Editing an antibody Fv against a HypC/HybG/HupF family hydrogenase chaperone

Target, a HypC/HybG/HupF family hydrogenase formation chaperone from the Patescibacteria group: MCIGVPGKVILIKGDTAKIEQNGHSHWVNVSSLTEKVKKGDYLLTYQDVAINKVSAKQAKEVLKLHNK
Starting antibody, heavy-chain and light-chain variable domains, each numbered sequentially from its first residue: VH: QVQLVQSGAEVKKPGSSVKVSCKASGGTFSNLIISWVRQAPGQGLEWMGRIIIVIDTANYAQKFQGRVTITADESTSTAYMELSSLRSEDTAVYYCASRSTKPDESPPGLAIWGQGTMVTVSS VL: DIQMTQSPSSLSASVGDRVTITCRASQGIDIAVAWYQQKPGKAPKLLIYDASTLHTGVPSRFSGSGSGTDFTFTISSLQPEDIATYYCQQSAGNPYTFGGGTKVEIK

The two are predicted to dock like this:
């Protein structure tokens, strides 16, 4: 299993969210999450579905590792 | 195009369980989100829960939490809804309905519906 | 849970009349609303999603509008085949919820 780069939520539309990753954006389904998703949240995804929300601190640490 | 075919009508006694099947064809099963919606005679539509097949994750309306289990079998392209501790007010038509996780494959609404399965709970 | 209050619960109109049905959400849901048509003994049929987008193959006399909490579904010129019960549904939050339905009849 590959560790993915967290995507930042830039828009929310119903049960979907538009996330930004590596200068690109795409829509993912967030109905899998128990917590309400809001703009600015960071999500881990699999095949256009959100699997976890991660903290901004955790997202920054992961992004530092991928940018090295 | 995806098609959903459900199992046949059932008559059950109070306190028992029912398991309704929903077989999908004509698409990629793992891309589906399958919802279960019921309708008591003369009443409106009631959303029970759904399964997101690619991550094998189900969510349920609070009313049904603890009594409903939604599962999927990828080898047979079939989703299941099991409702336990049946009561007479569980008498309804049970529908499965689907959309895709892929934004270009389906609209966000429930566009594809099974034919419905009548479940009658009587003493 | 997000409640969807649909009105009226029933209506009777003549062929050619403009029919309007409303749904109000208990909290803001942006445009996350779909509208369904259901005829007796049949599964619901998706007509409109994202509040105003017509699903493929749906006649243009059907339309939807609204955002936030107040939503409207309109049949511009009622036809005999439009006799059905209509439901709104929100998909902004779990659990997804339906309005109570509006039964439309021809007088």
């Amino acid at each position: 299993m590959c560790i993915g780069v967290p995507g930042k939520v830039i828009l929310i539309k119903g049960d979907t969210a538009k996330i930004e990753q590596n200068g690109h954006s795409h829509w993912v389904n967030v109905s899998s999450l128990t917590e309400k998703v809001k703009k600015g949240d960071y999500l881990l995804t699999y095949q256009d579905v959100a699997i976890n929300k991660v903290s901004a601190k955790q997202a920054k640490e992961v992004l530092k590792l991928h940018n090295k | 195009q995806v098609q959903l075919v459900q199992s046949g009508a059932e008559v059950k006694k109070p306190g028992s369980s029912v398991k309704v099947s929903c077989k999908a064809s004509g698409g990629t099963f793992s891309n589906l989100i399958i919802s279960w919606v019921r309708q008591a005679p003369g009443q409106g539509l009631e959303w029970m829960g759904r399964i997101i097949i690619v991550i094998d994750t189900a969510n349920y309306a609070q009313k049904f939490q603890g009594r409903v289990t939604i599962t999927a079998d990828e080898s047979t392209s079939t989703a299941y809804m099991e409702l336990s501790s049946l009561r007479s007010e569980d008498t309804a038509v049970y529908y499965c309905a689907s959309r895709s996780t892929k934004p270009d494959e389906s609209p966000p609404g429930l566009a594809i519906w099974g034919q419905g399965t009548m479940v009658t709970v009587s003493s | 849970d997000i409640q969807m209050t649909q009105s009226p619960s029933s209506l009777s109109a003549s062929v050619g009349d403009r029919v309007t049905i409303t749904c109000r959400a208990s909290q803001g849901i942006d445009i996350a609303v779909a509208w369904y048509q259901q005829k007796p003994g049949k599964a619901p049929k998706l007509l409109i999603y994202d509040a105003s987008t017509l699903h493929t193959g749906v006649p243009s006399r059907f339309s939807g509008s609204g955002s936030g909490t107040d939503f409207t579904f309109t049949i511009s010129s009622l036809q005999p085949e439009d006799i059905a019960t209509y439901y709104c549904q929100q998909s902004a939050g779990n659990p997804y919820t339906f309005g109570g339905g509006t039964k439309v009849e021809i007088k």

Every structure and every verdict on binding below is computed, not measured at the bench, so whether any of these antibodies really binds is unknown.

1. Before I put heavy-chain P103L on the order sheet, tell me: is it predicted to hurt binding to the target?

Result: No, it is predicted to help, and L103 is carried forward in the running best. Residue 103 sits in CDR-H3. In the starting model, P103 makes no steady contact with the target. L103 instead rests against target T16 and W27. The likely reason is that leucine offers a flexible, greasy side chain to the aromatic face of W27, turning an idle loop position into a hydrophobic contact.

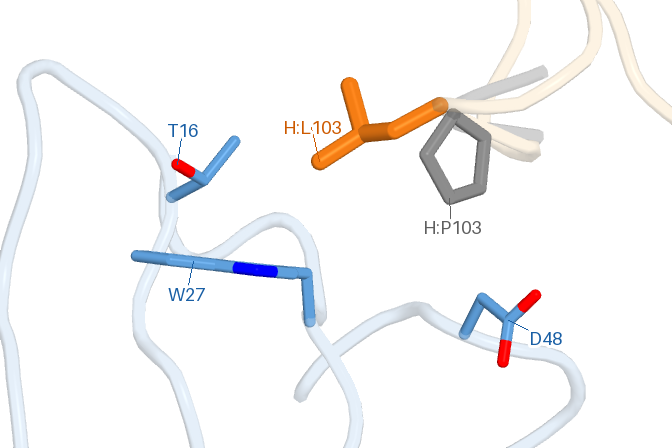
Heavy-chain P103L with target T16, W27 and D48; the old side chain is gray, the new one orange and the target's residues blue. Only one of the repeated predictions is pictured each time, with dashes for its possible hydrogen bonds; the description keeps to bonds found in a majority of the models.

2. Does heavy-chain I55F cost us anything in predicted binding to the target?

Result: Yes, a large predicted loss, so I55 stays. This CDR-H2 residue lies against target V49 in the running best, one hydrophobic side chain on another. F55 is hydrophobic too, but the model cannot place it reliably, so its contacts can't be read. One plausible reason is size: the phenylalanine ring is bulkier than isoleucine and may not fit the space beside V49.

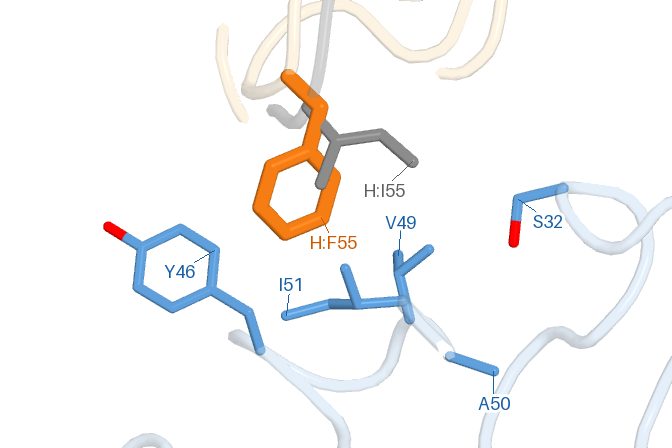
Heavy-chain I55F laid onto the earlier design's pose, with target S32, Y46, V49, A50 and I51.

3. What does heavy-chain K102D do to the binder's predicted affinity for the target?

Result: It lowers it, by a wide margin, and K102 is kept. In CDR-H3, K102 lies alongside target D48 and forms a salt bridge with it. The edit replaces a positive charge with a negative one, and the model gives D102 no dependable position. The inference is simple: aspartate facing aspartate should repel where lysine attracted.

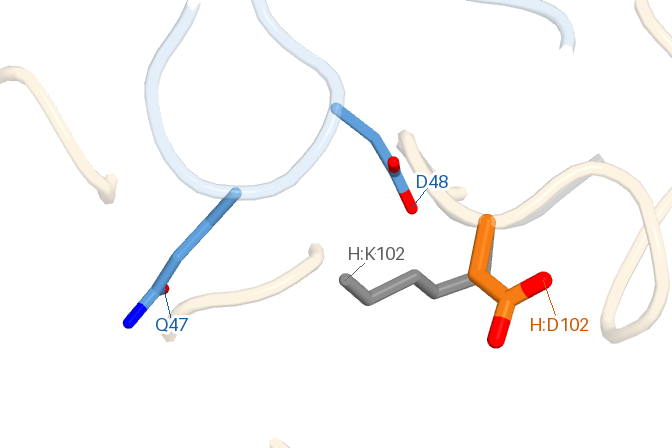
Heavy-chain K102D with target Q47 and D48.

4. Is the predicted interaction with the target likely to be reinforced by light-chain Y96S?

Result: No, it is likely undermined, and the running best keeps Y96. This CDR-L3 tyrosine hydrogen-bonds to target D15 and also lies against it. S96 has no steady contact with the target. Serine keeps a hydroxyl group but loses the aromatic ring, so it is probably too short to do the same work.

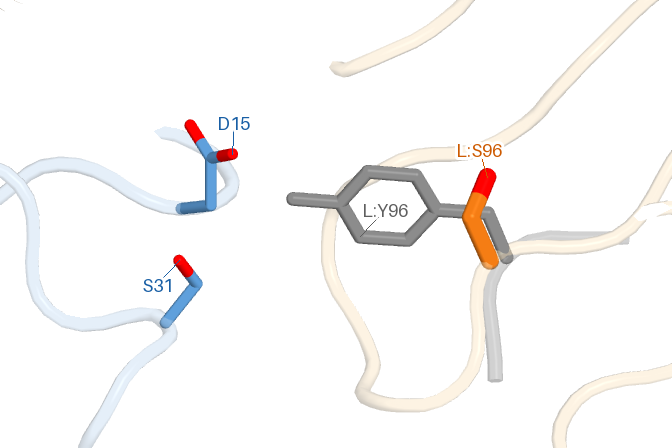
Light-chain Y96S with target D15 and S31.

5. Is heavy-chain R99P an upgrade over the running best for predicted binding?

Result: No, it is a steep predicted downgrade, and R99 remains. R99, in CDR-H3, forms a salt bridge with target D15. Proline has no charge to offer that aspartate, and the model does not settle on a trustworthy position for it. Losing the charge pair is the likely core of the problem. Proline also restricts the backbone, which may disturb the loop, though the contacts cannot show that.

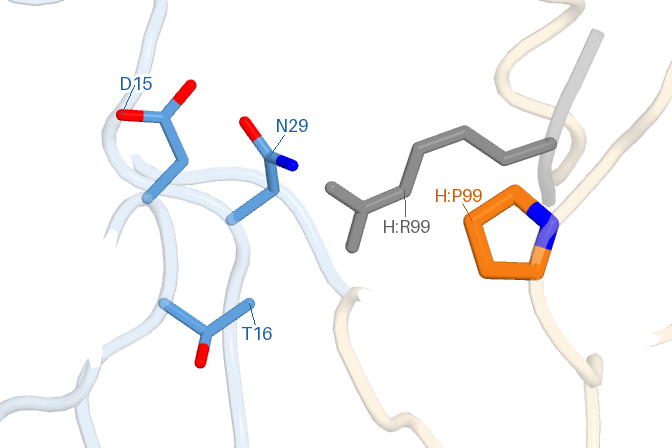
Heavy-chain R99P with target D15, T16 and N29.

6. Does the heavy-chain R99Y candidate weaken or strengthen the predicted association of the binder with the target?

Result: It weakens it, plainly though less severely than proline did at the same position, and R99 stays. The salt bridge to target D15 is again given up. Tyrosine can hydrogen-bond and stack, but it is not positively charged, and the model leaves its placement uncertain. The inference that fits both edits is that D15 favors a positive partner here.

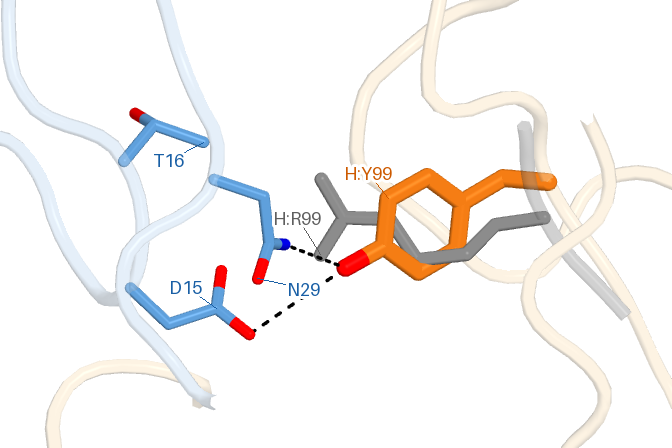
Heavy-chain R99Y with target D15, T16 and N29.

7. Before I put light-chain N94R on the order sheet, tell me: is it predicted to hurt binding to the target?

Result: No, it is predicted to help, and R94 joins L103 in the running best. In CDR-L3, N94 hydrogen-bonds through its side chain to the backbone of target S31. R94 makes the same kind of bond to the same place. Arginine is longer and positively charged, but the listed contacts show no added partner, so they do not explain the gain.

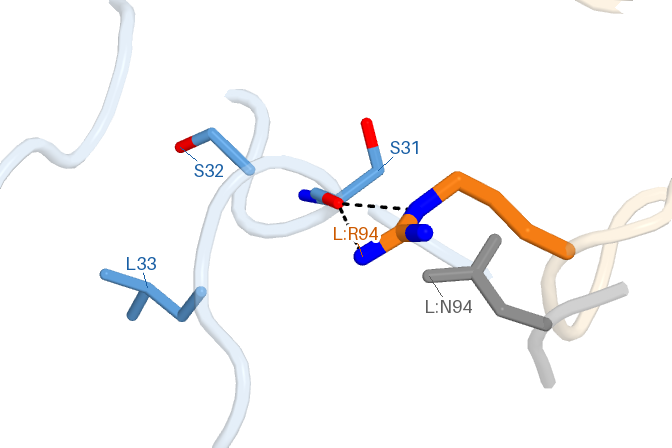
Light-chain N94R with target S31, S32 and L33.

8. Does heavy-chain R50T cost us anything in predicted binding to the target?

Result: Yes, predicted binding is lost, and R50 is kept. In the running best, this CDR-H2 arginine lies against target S31 and hydrogen-bonds to both its side chain and its backbone. T50 has no steady contact, probably because threonine is much shorter. Elsewhere, light-chain Y96 loses its contacts with target D15. Heavy-chain I33 gains contact with target N29, and light-chain I31 with target K13, but these gains do not make up the difference.

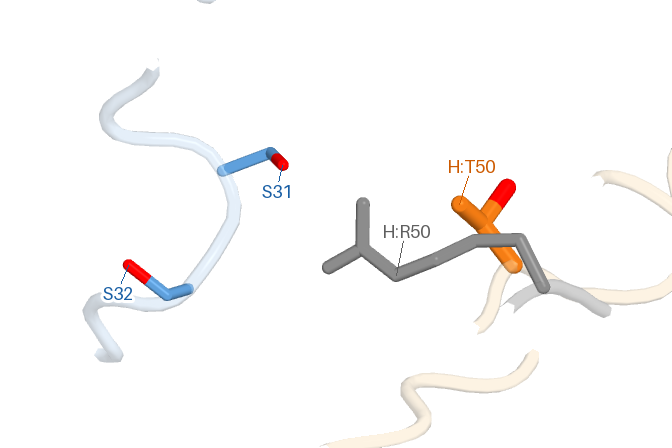
Heavy-chain R50T with target S31 and S32.

9. What does heavy-chain I55M do to the binder's predicted affinity for the target?

Result: It lowers it, again by a wide margin, and I55 stays. The position is the CDR-H2 site that touches target V49, where phenylalanine also fared far worse. Methionine is hydrophobic and close to isoleucine in size, yet the model cannot place it with confidence. Bulk alone therefore does not account for both failures. A better guess is that the branched shape of isoleucine matters here, since neither replacement shares it.

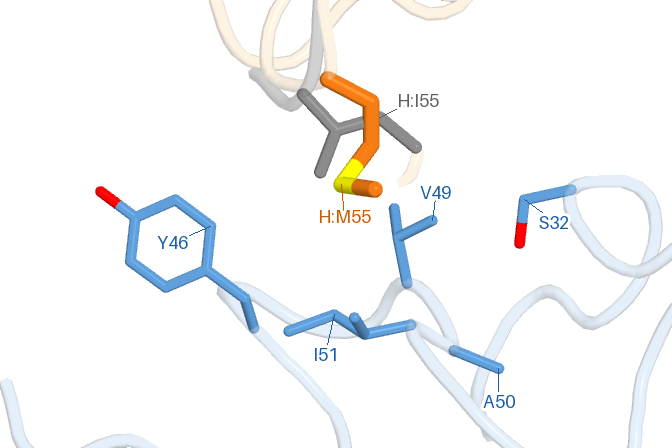
Heavy-chain I55M with target S32, Y46, V49, A50 and I51.

10. Is the predicted interaction with the target likely to be reinforced by heavy-chain R99E?

Result: No, it is likely undermined, and badly, so R99 is retained. The edit reverses the charge at the CDR-H3 position that pairs with target D15. E99 ends up without a steady contact, as expected if two negative groups avoid each other. Light-chain I31 picks up a contact with target K13, but that does not rescue the candidate. Proline, tyrosine and glutamate have now all fared worse than arginine here, and none of them carries a positive charge.

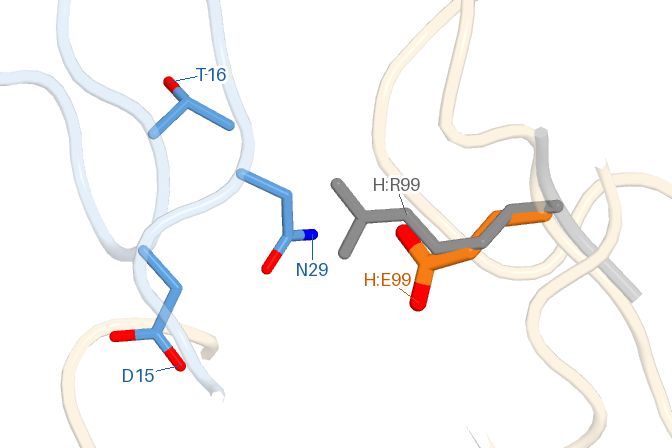
Heavy-chain R99E with target D15, T16 and N29.

11. Is heavy-chain L103P an upgrade over the running best for predicted binding?

Result: No, it is a large predicted downgrade, and L103 is kept. This edit puts the original CDR-H3 proline back, now alongside light-chain R94. L103 touches target T16 and W27; P103 keeps only W27. Other contacts fall away too: heavy-chain R50 against S31, the backbone hydrogen bond between light-chain S91 and D15, and the Y96 hydrogen bond to D15. Heavy-chain V54 gains contact with V49. Leucine's longer hydrophobic side chain probably suits this spot better, though the wider losses mean it may not be the whole story.

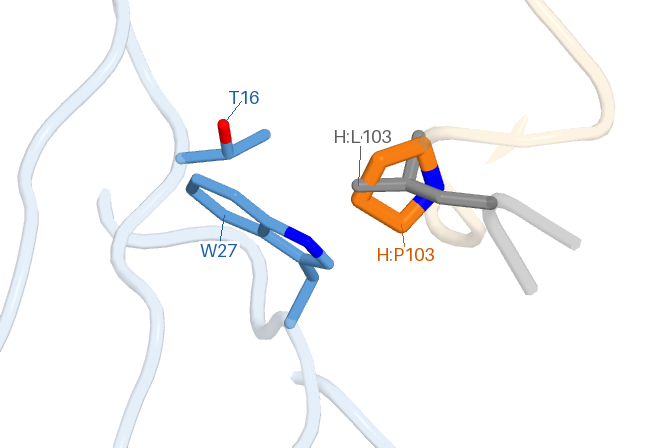
Heavy-chain L103P with target T16 and W27.

12. Does the light-chain S91R candidate weaken or strengthen the predicted association of the binder with the target?

Result: It strengthens it, and R91 enters the running best with L103 and R94. In CDR-L3, S91 has a single link to the target, a backbone-to-backbone hydrogen bond with D15. R91 keeps that bond and adds a salt bridge to D15, along with hydrogen bonds to T16 and to the backbone of K13. A long, positive side chain beside an aspartate is a natural match. Heavy-chain L103 also gains contact with target V28, and light-chain I31 with K13.

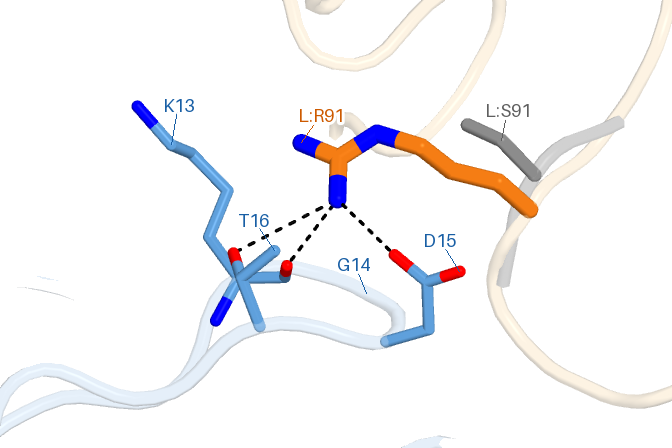
Light-chain S91R with target K13, G14, D15 and T16.

13. Before I put light-chain G93F on the order sheet, tell me: is it predicted to hurt binding to the target?

Result: Yes, predicted binding suffers, and G93 stays. This CDR-L3 glycine has no steady contact of its own. F93 does gain one, against target K36, and neighboring R94 picks up a hydrogen bond to the backbone of L33. Meanwhile R91 loses its hydrogen bonds to T16 and to the K13 backbone, as well as its close packing against D15. The likely reason is that a bulky ring in place of glycine disturbs its neighbors, so the new contact costs more than it brings.

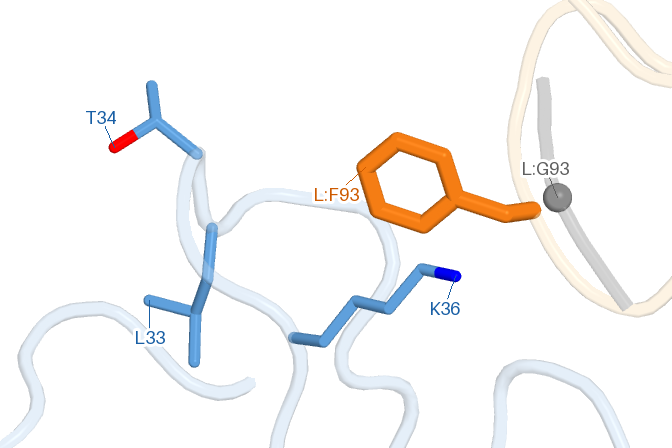
Light-chain G93F with target L33, T34 and K36.

14. Does light-chain A51E cost us anything in predicted binding to the target?

Result: No real cost; predicted binding holds about level, and the running best keeps A51. Neither the alanine nor the glutamate at this CDR-L2 position makes a steady contact with the target. With nothing gained or lost at the interface, a neutral outcome is unsurprising, even for an edit that adds a negative charge.

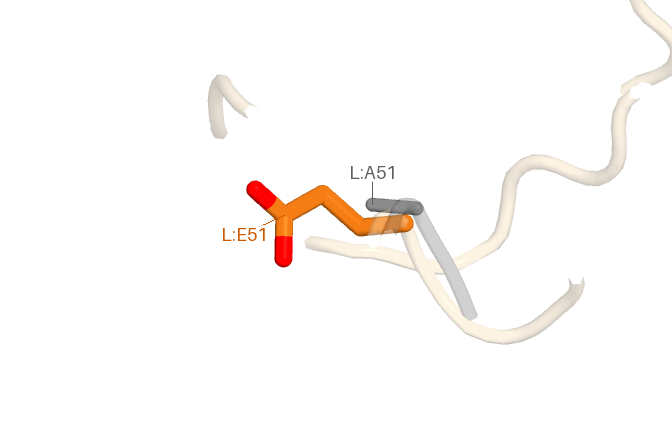
Light-chain A51E, with no target residue close enough to be drawn.

15. What does light-chain A92S do to the binder's predicted affinity for the target?

Result: Nothing meaningful; predicted affinity holds steady, and A92 stays. This CDR-L3 residue only grazes target G14 and K36, and S92 does the same. Serine is nearly as small as alanine, and its added hydroxyl finds no firm partner in the model, which fits the flat result.

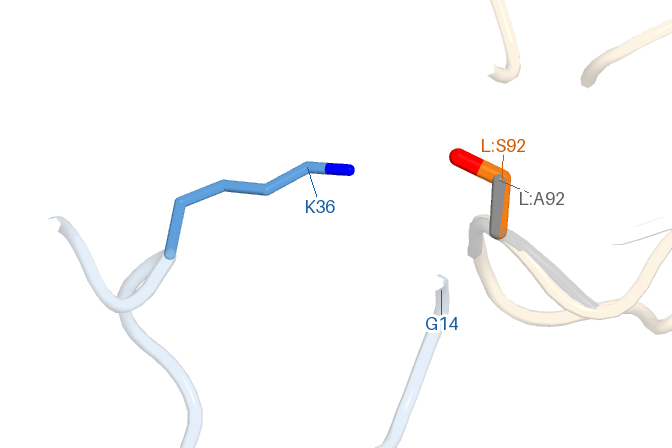
Light-chain A92S with target G14 and K36.

16. Is the predicted interaction with the target likely to be reinforced by light-chain D50N?

Result: No, it is likely undermined, by a large margin, and D50 is kept. In CDR-L2, D50 lies against target K13 and forms a salt bridge with it. Asparagine is almost the same size but uncharged, and N50 is left with only a slight touch. That points to the lost charge as the likely cause. Light-chain R91 also loses its hydrogen bond to the K13 backbone and its packing against D15, and heavy-chain L103 loses V28. A new contact between heavy-chain K102 and D48 does not compensate.

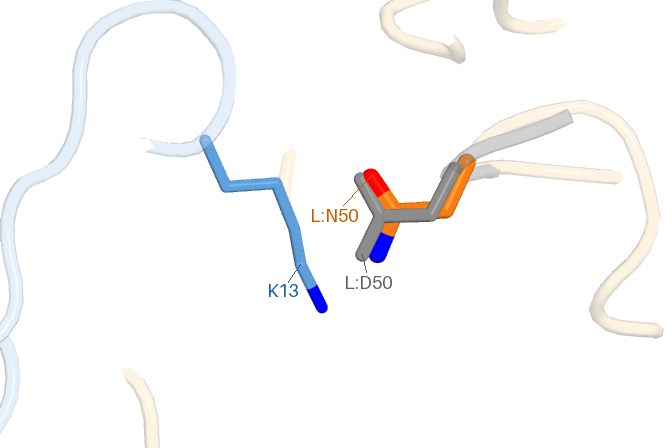
Light-chain D50N with target K13.

The best design overall is the running best after light-chain S91R, carrying heavy-chain P103L and light-chain N94R/S91R. It is predicted to bind far better than the starting antibody.
Final antibody, heavy-chain and light-chain variable domains: VH: QVQLVQSGAEVKKPGSSVKVSCKASGGTFSNLIISWVRQAPGQGLEWMGRIIIVIDTANYAQKFQGRVTITADESTSTAYMELSSLRSEDTAVYYCASRSTKLDESPPGLAIWGQGTMVTVSS VL: DIQMTQSPSSLSASVGDRVTITCRASQGIDIAVAWYQQKPGKAPKLLIYDASTLHTGVPSRFSGSGSGTDFTFTISSLQPEDIATYYCQQRAGRPYTFGGGTKVEIK

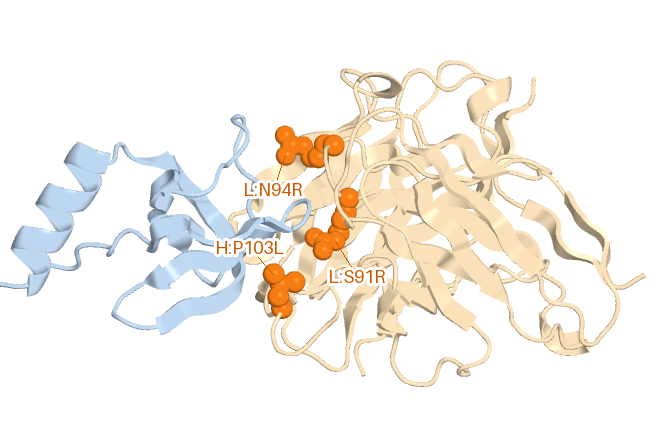
The whole final complex, with the target pale blue, the binder pale orange, and the side chains that differ from the start shown as orange spheres.

What does this target want from a binder? Above all, the predictions favor matched charges. Target D15 is the center of the site: heavy-chain R99 and light-chain R91 both form salt bridges with it, and light-chain Y96 adds a hydrogen bond. At position 99, proline, tyrosine and glutamate all fare worse than arginine, so keep a positive charge there. At 96, keep the tyrosine; serine, the only alternative tried, loses the contact. Target K13 wants a negative partner, and light-chain D50 supplies it; even the near-identical asparagine is much worse. Target D48 wants a positive one, and heavy-chain K102 fills that role, while aspartate there is strongly disfavored.

Around target S31, long side chains that can hydrogen-bond do well. Heavy-chain R50 is favored over threonine, and light-chain R94 over asparagine, although the contacts do not say why R94 is better.

The hydrophobic positions are more particular. Heavy-chain L103 is favored over proline in both comparisons, set against target T16 and W27. Heavy-chain I55 should stay isoleucine beside V49, since phenylalanine and methionine both fall far behind. Heavy-chain I52, V54 and T101 also contact this region, but no edit tests them.

Finally, avoid bulk at light-chain G93, where phenylalanine gains a contact and still loses ground. Light-chain A51 and A92 tolerate the single change tried at each, which makes them poor places to look for gains but possible places to adjust other properties.